# Substitutions at the interface between a nanobody and an Immunity protein 30 domain-containing protein

A surface that mixes charged and nonpolar side chains sets a binder two competing tasks: covering exposed hydrocarbon, and leaving nearby charges either hydrated or paired. The largely helical site on the Immunity protein 30 domain-containing protein of Lactococcus hodotermopsidis posed this problem for a nanobody (VHH). All structures and binding outcomes described here were predicted from modeled complexes, and none was measured.

Target sequence: MVSNMGKLLEEIKHSLENERDFNKTVNILKPLDEEVLREALICLAIDSQNMNYYFLILQLIQENETWTHHLTASRLLSVSLVSFEGAENIALNHLRRAIELDNDNVELKL

Starting nanobody: QVQLQESGGGLVQAGGSLRLSCAASGSTFTGQDWGWYRQAPGKQREFVAISLPRGTAEAGSVKGRFTISRDNAKNTVYLQMNSLEPEDTAVYYCNVHYGPAQYWGQGTQVTVSA

This is the structural model for those sequences.
């Protein structure tokens, strides 16, 4: 599969870190498929250790709460940002919420 | 039953290299996220590296020295560890994410002597 991931990462990083425009960054993220969104946020957060990448997915959850966004938030905290105090507990809360939201997916289990 | 088995650890002098392997059985994890973590005695487990379907990333403390790679045909992920330092001494664990589930290996000891 051919991907513009590198260009996308540069666009997101520039918007959030250089321009410091949180809302513009949220708008860049909204149309992304969840898999692409997750990979981008994981990579950028690993590189920067910037909690704003977690706050971006929180904003997406606030605007459209889906079980897939909660899974993305959980993985971001458990992988990229695991060194931050409380990250593991918050990641578990996201997993629990994802399970609650997934009315049709009995395969989501802890 | 999914099992992850790390191998390749051992004792090495500072400046040396090791290559860790993590082989999965019980399921195929092509297209999933594979990670390496490490834990020294008395310390919290910390992130080392991740292989994603579209790329890889490493923790800042190992970037440039450690490289993660995967072989989907062998259902295996590797961690090439170069320029090892005594601070790299730890038990190294691999994991894989599959949806909400995480699977962990039992760990392999890496000891770097001064």
């Amino acid at each position: 599969m051919v991907s513009n991931m590198g260009k996308l990462l540069e666009e997101i990083k520039h918007s959030l870190e250089n321009e410091r425009d949180f809302n513009k960054t949220v708008n860049i993220l909204k149309p992304l498929d969840e898999e692409v969104l997750r990979e981008a946020l994981i990579c950028l957060a690993i590189d920067s250790q910037n909690m704003n990448y977690y706050f971006l997915i929180l904003q997406l959850i606030q605007e459209n709460e889906t079980w897939t966004h909660h899974l993305t938030a959980s993985r971001l905290l458990s992988v990229s940002l695991v060194s931050f105090e409380g990250a593991e507990n918050i990641a578990l809360n996201h997993l629990r919420r994802a399970i609650e939201l997934d009315n049709d997916n009995v395969e989501l289990k802890l | 039953q999914v099992q992850l088995q790390e191998s390749g650890g051992g004792l090495v002098q500072a400046g040396g290299s090791l290559r860790l392997s993590c082989a999965a059985s019980g399921s195929t994890f092509t297209g999933q996220d594979w990670g390496w973590y490490r834990q020294a005695p008395g310390k919290q487990r910390e992130f080392v590296a991740i292989s994603l379907p579209r790329g890889t990333a490493e923790a800042g403390s190992v970037k440039g020295r450690f490289t993660i790679s995967r072989d989907n045909a062998k259902n295996t992920v590797y961690l090439q560890m170069n320029s090892l330092e005594p601070e790299d001494t730890a038990v190294y664990y691999c994991n894989v994410h599959y949806g909400p589930a995480q699977y962990w290996g039992q760990g392999t000891q890496v000891t770097v002597s001064a």

Residues were numbered sequentially along each chain, without an antibody numbering scheme. Each step altered the template, meaning the best design up to that point, and was compared with it.

In the starting model, binder CDR2 lay against target Met5, Glu35, Glu39, Ile42, Ile46 and Val79. Binder CDR1 and CDR3 converged on target Arg75, and CDR3 extended to target Leu95 and Leu108. From the binder framework, Phe47 rested on target Ile46 and Val79, while Lys63 paired with target Asp47.

## The three loops and the surface around target Arg75

In step 1, according to the structural model, p.Asp33Leu/p.Ile50Phe/p.Arg54Ser decreased binding to the target. Binder Asp33 had formed a salt bridge with target Arg75, binder Ile50 had contacted target Val79, and binder Arg54 had paired with target Glu35 and Glu39. The variant could not be placed reliably, so lost charge pairing and crowding by the phenyl ring remained only possible causes. The starting design was retained.

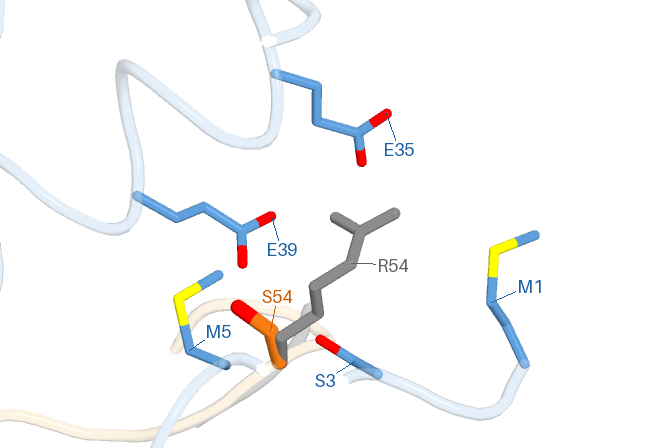
Binder p.Arg54Ser overlaid on the earlier pose near target Met5, Glu35 and Glu39, with the old side chain gray, the new one orange and target residues blue. Throughout, dashed lines are the polar contacts of just the one model drawn; the text follows the consensus of the predictions, so the two can differ.

Checked in silico at step 2, p.Asp33Glu/p.Ile50Leu looked like a downgrade and was dropped. Both substitutions preserved chemical class, yet no dependable binding arrangement emerged. A longer acid may have misaligned the salt bridge to target Arg75, or the different branching of leucine may have fitted target Val79 less well.

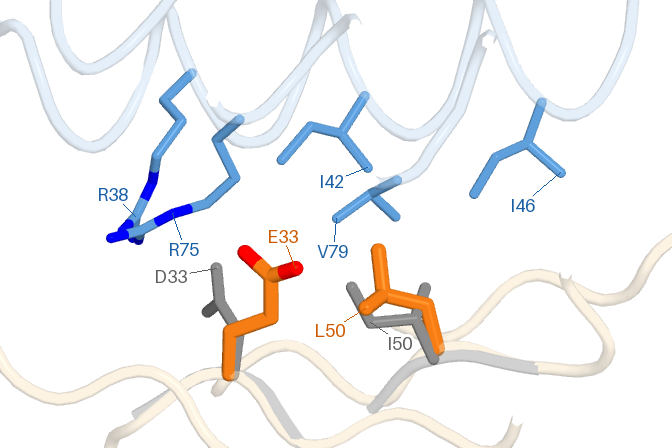
Binder p.Asp33Glu/p.Ile50Leu overlaid on the earlier pose, with target Arg38, Ile42, Ile46, Arg75 and Val79.

In step 3 of the computational screen, p.Pro100Thr was predicted to strengthen binding. Proline at this CDR3 position had lain against target Leu95 and Leu108, whereas threonine met Leu95 and Ile99. Removing the ring may have freed the backbone to seat a branched side chain on this nonpolar patch. The variant became the template.

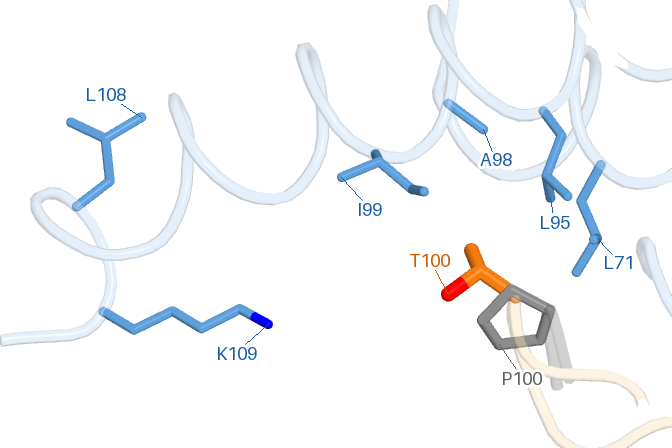
Binder p.Pro100Thr among target Leu71, Leu95, Ile99 and Leu108.

Against that template, p.Leu52Arg/p.His97Glu/p.Gly99Tyr was predicted in step 4 to leave the nanobody a far poorer binder. Binder Leu52 had contacted target Glu39, while binder His97 and the Gly99 backbone had hydrogen-bonded to target Arg75. Although the new charges were nominally complementary to those partners, the model found no convincing placement. Disturbed hydrogen bonding around Arg75 was one possible cause, and the substitutions were discarded.

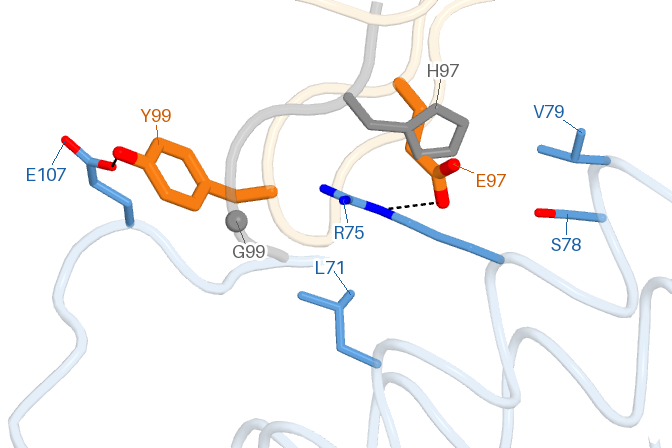
Binder p.His97Glu/p.Gly99Tyr with target Leu71, Arg75, Ser78, Val79 and Glu107.

Of the two designs in step 5, the template and the p.Leu52Met/p.Arg54Trp/p.His97Met variant, the better predicted binder was by far the template, which was kept. The variant removed the charge that paired binder Arg54 with target Glu39, along with the imidazole that bonded binder His97 to target Arg75. Its position on the target was uncertain, and these losses could not be separated from the added bulk of tryptophan.

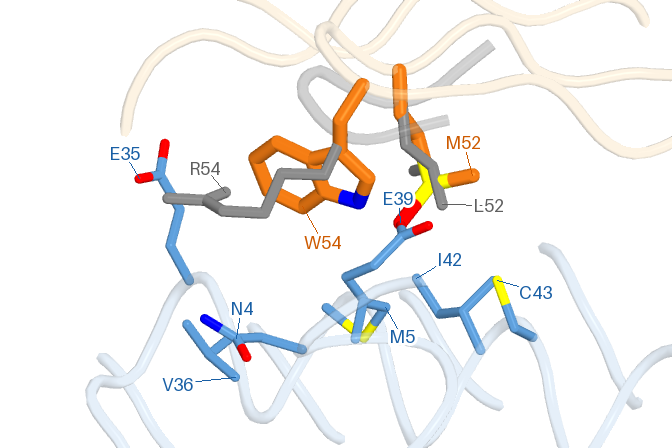
Binder p.Leu52Met/p.Arg54Trp near target Met5, Glu35, Val36, Glu39 and Ile42.

## CDR2 and the nonpolar patches of the target

When p.Ile50Leu was introduced alone in step 6, predicted binding was greatly weakened, and isoleucine was retained. Binder Ile50 had rested on target Val79, but its isomer yielded no well-defined complex. Isoleucine branches at the β-carbon and leucine one carbon farther out, so the result suggested that side-chain shape mattered here, either for that contact or for supporting CDR2.

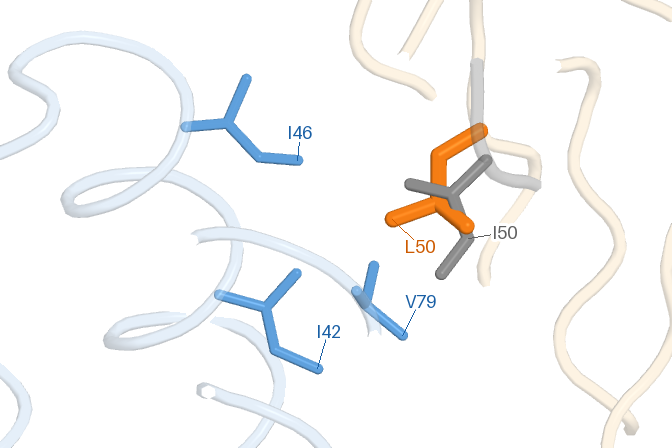
Binder p.Ile50Leu beside target Ile42, Ile46 and Val79.

According to the model in step 7, p.Leu52Met increased binding, and it was carried forward. In the template, leucine had contacted target Glu39; methionine also reached target Ile42, plausibly because its unbranched chain was more adaptable. Elsewhere, binder Arg54 gained contact with target Val36. The improvement came despite apparent costs: binder Asp33 approached the like charge of target Glu39, binder Pro53 loosened against Glu39, and binder Arg45 lost a salt bridge to target Glu88.

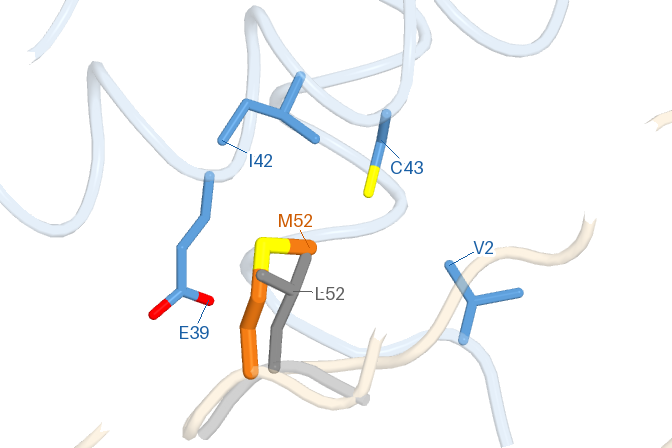
Binder p.Leu52Met with target Val2, Glu39, Ile42 and Cys43.

Examined in silico at step 8, p.Gly55Leu/p.Thr100Val looked like an upgrade, and both substitutions entered the template. Binder Gly55 had only grazed target Glu39. Leucine filled the space against target Met5, Leu9, Glu39 and Cys43, with a backbone hydrogen bond to Glu39. Binder Val100, bearing a methyl in place of the threonine hydroxyl, kept target Leu95 and exchanged Ile99 for Leu108. Both changes probably buried more nonpolar surface, although neither was tested alone.

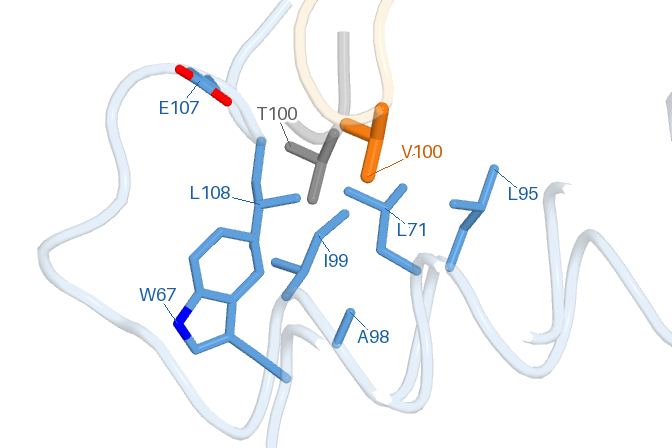
Binder p.Thr100Val among target Trp67, Leu71, Leu95, Ile99 and Leu108.

In step 9 of the screen, p.Thr56Ser was predicted to weaken binding sharply and was not adopted. Threonine and serine each made only marginal contact with target Cys43, so the contacts did not explain why losing a methyl group cost so much.

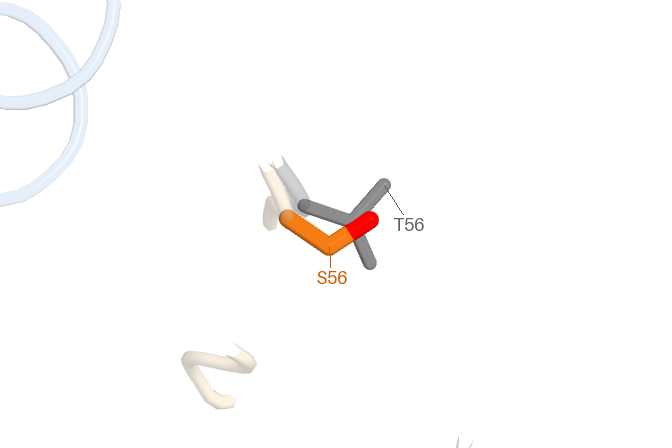
Binder p.Thr56Ser, with no target residue near enough to be drawn.

## The surroundings of target Glu39 and the CDR3 contacts

Against the template, p.Arg54Leu/p.Thr56Ser/p.His97Leu was predicted in step 10 to make the nanobody a better binder, and all three substitutions were adopted. Binder position 54 gave up its salt bridges to target Glu35 and Glu39 and its contact with Met5, but leucine lay against Glu35, Val36 and Glu39 and kept the backbone hydrogen bond to Glu39. Binder Leu97 still leaned on target Arg75, without the histidine's hydrogen bond.

Glutamate and arginine carry methylene groups that a nonpolar neighbor can cover, and this packing may have outweighed polar bonds that competed with water. Binder Ser56 still only skimmed target Cys43. Its earlier penalty was evidently offset or absent in this setting.

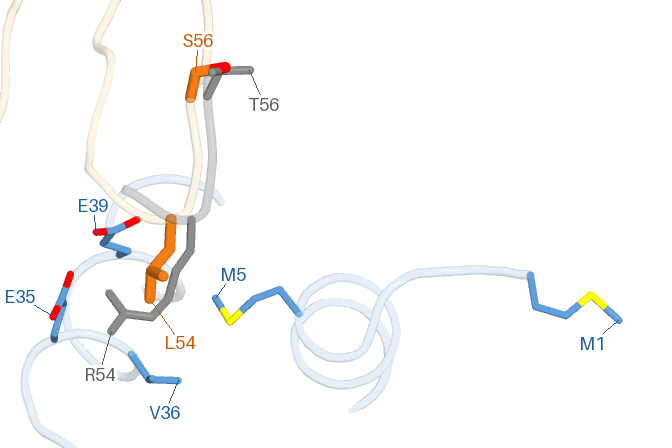
Binder p.Arg54Leu/p.Thr56Ser near target Met5, Glu35, Val36 and Glu39.

Of the template and the p.Leu54Met/p.Val100Leu variant in step 11, neither was clearly the better predicted binder, so the template stood. Binder Met54 kept the leucine's contacts and added target Met1 and Met5. Binder Leu100 touched target Leu95, Ala98 and Ile99, where valine in this template had touched Leu95, Ile99 and Leu108. The longer side chains were either both tolerated or had opposing effects.

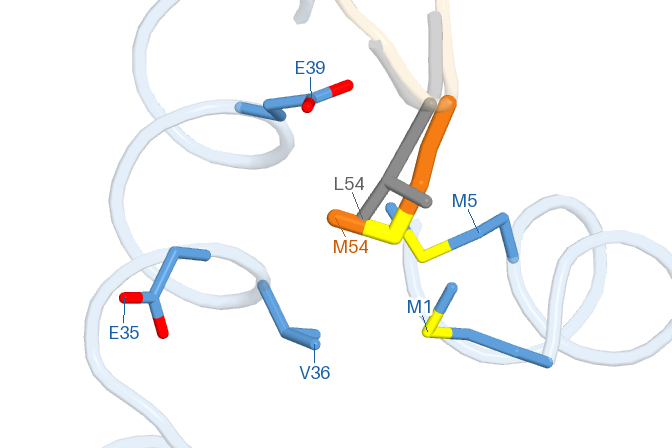
Binder p.Leu54Met with target Met1, Met5, Glu35, Val36 and Glu39.

When p.Pro53Val was introduced in step 12, computed binding was left essentially unchanged, and proline was kept. Binder Pro53 had brushed target Glu35 and Glu39. Valine settled against Glu35 and made a backbone hydrogen bond to Glu39, consistent with its having the amide hydrogen that proline lacks. These gains may have been balanced by a loss of loop rigidity.

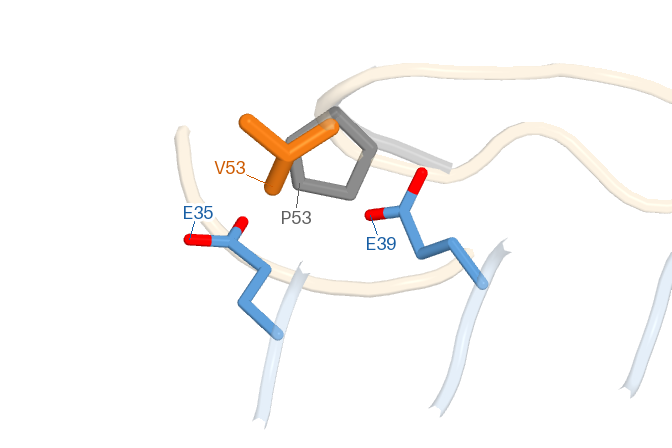
Binder p.Pro53Val beside target Glu35 and Glu39.

In step 13, according to the structural model, p.Leu54Arg/p.Leu55Phe/p.Gly99Asn greatly decreased binding and was rejected. Binder Arg54 regained a salt bridge with target Glu39, and binder Phe55 added target Ala40 to the leucine's contacts. Binder Asn99 kept the backbone hydrogen bond to target Arg75, bonded to the backbone of target Glu107, and lay against Glu107 and Leu108. These added contacts did not account for the loss, which might have reflected strain or the cost of removing water from polar groups.

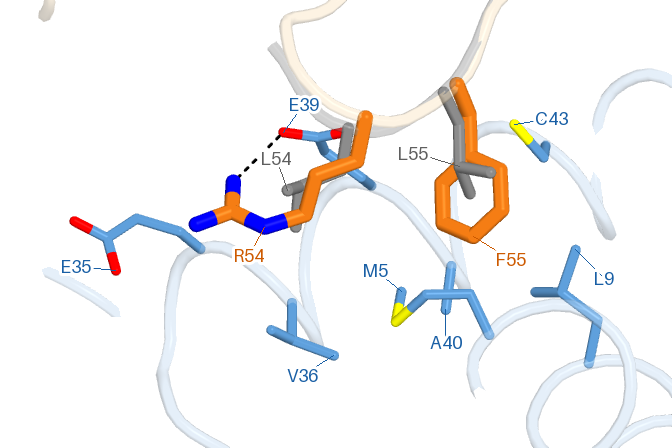
Binder p.Leu54Arg/p.Leu55Phe among target Met5, Leu9, Val36, Glu39, Ala40 and Cys43.

## CDR2 along target Ile42, Cys43 and Ile46

Assessed in silico at step 14, p.Ile50Gln/p.Met52Leu/p.Leu97Pro looked like a severe downgrade and was set aside. The original binder residues had covered target Val79, the Glu39 and Ile42 pair, and Arg75, respectively. No trustworthy complex was obtained for the variant. A polar amide facing valine, reversal of the favorable methionine substitution and a proline constraint in CDR3 could each have contributed.

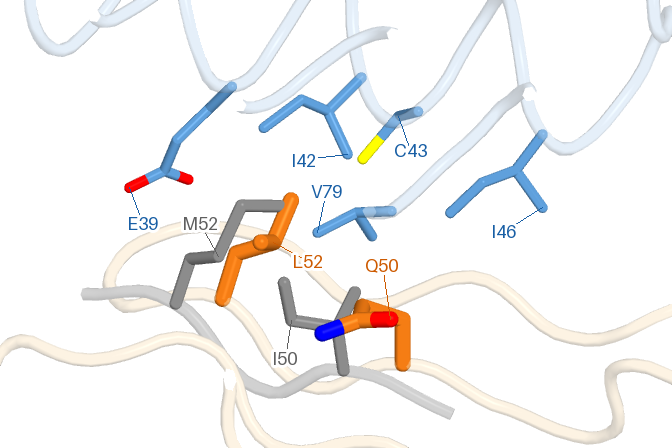
Binder p.Ile50Gln/p.Met52Leu with target Glu39, Ile42, Cys43, Ile46 and Val79.

In step 15 of the screen, p.Leu55Lys/p.Glu58Trp/p.Gly99Arg was predicted to weaken binding greatly, leaving the template in place. Binder Lys55 kept target Leu9, Cys43 and the backbone bond to Glu39, but lost the packing against Met5 and Glu39. Binder Trp58, like the glutamate, scarcely reached target Ile46, and binder Ala57 lost its contact there. Binder Arg99 met target Trp67 and Leu108 and paired with Asp102, but the backbone bond to Arg75 disappeared. The new salt bridge apparently did not compensate for disruption in both loops.

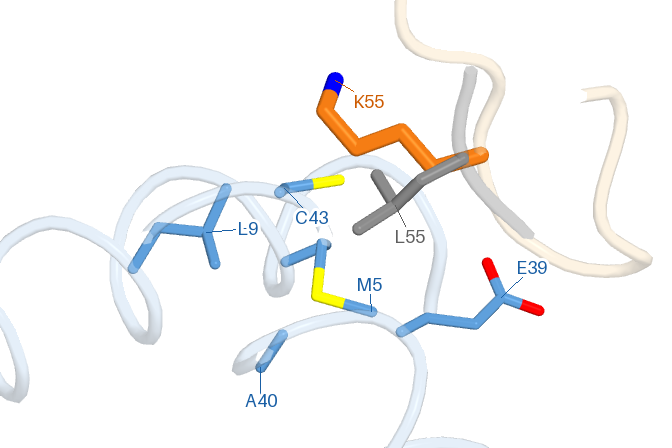
Binder p.Leu55Lys near target Met5, Leu9, Glu39, Ala40 and Cys43.

Against the template, p.Leu55Phe/p.Ala59Asp was predicted in step 16 to leave the nanobody a poorer binder, and it was not retained. Binder Phe55 had the same target partners as leucine, and binder position 59 stayed at the fringe of target Ile46. The contacts thus offered no explanation, although a rigid ring or an acid near nonpolar surface may have fitted less well.

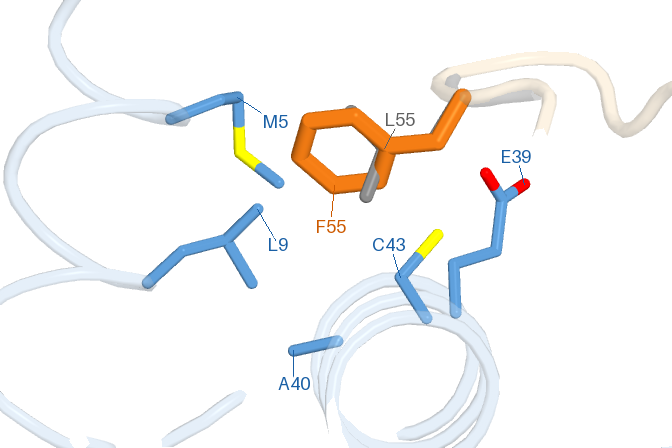
Binder p.Leu55Phe near target Met5, Leu9, Glu39, Ala40 and Cys43.

## The complete interface

The best design was the template established in step 10, which carried p.Leu52Met/p.Arg54Leu/p.Gly55Leu/p.Thr56Ser/p.His97Leu/p.Pro100Val. It was predicted to bind far better than the starting nanobody, and its interface was modeled with confidence.

Final nanobody: QVQLQESGGGLVQAGGSLRLSCAASGSTFTGQDWGWYRQAPGKQREFVAISMPLLSAEAGSVKGRFTISRDNAKNTVYLQMNSLEPEDTAVYYCNVLYGVAQYWGQGTQVTVSA

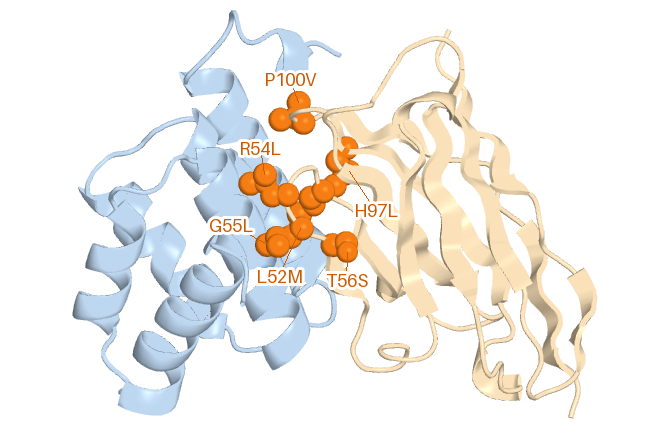
The whole final complex, with the target pale blue, the binder pale orange and side chains that differ from the start shown as orange spheres.

Overall, the predictions favored aliphatic side chains, even opposite charged target residues. In binder CDR2, they favored β-branched Ile50 on target Val79, flexible Met52 on target Glu39 and Ile42, Leu54 on target Glu35, Val36 and Glu39, and Leu55 among target Met5, Leu9 and Cys43. In binder CDR3, they favored Leu97 along target Arg75, glycine at position 99, and a compact branched residue at position 100 on the patch around target Leu95. The preferences at positions 50, 52 and 100 had support from single substitutions, whereas the others were inferred from combinations.

The favored design also preserved the packing of binder Phe47 and Ala57 against target Ile46, and placed binder Tyr98 against target Glu107 and Leu110. Its polar anchors were backbone hydrogen bonds to target Glu39 and Arg75, together with salt bridges from binder Asp33 to target Arg75 and from binder Lys63 to target Asp47. The predictions argued against replacing binder Ile50 or shortening Thr56 on its own. They also disfavored the combinations that replaced binder Asp33 or Gly99, put phenylalanine or lysine at position 55, or introduced a charge, even one complementary to its neighbor on the target.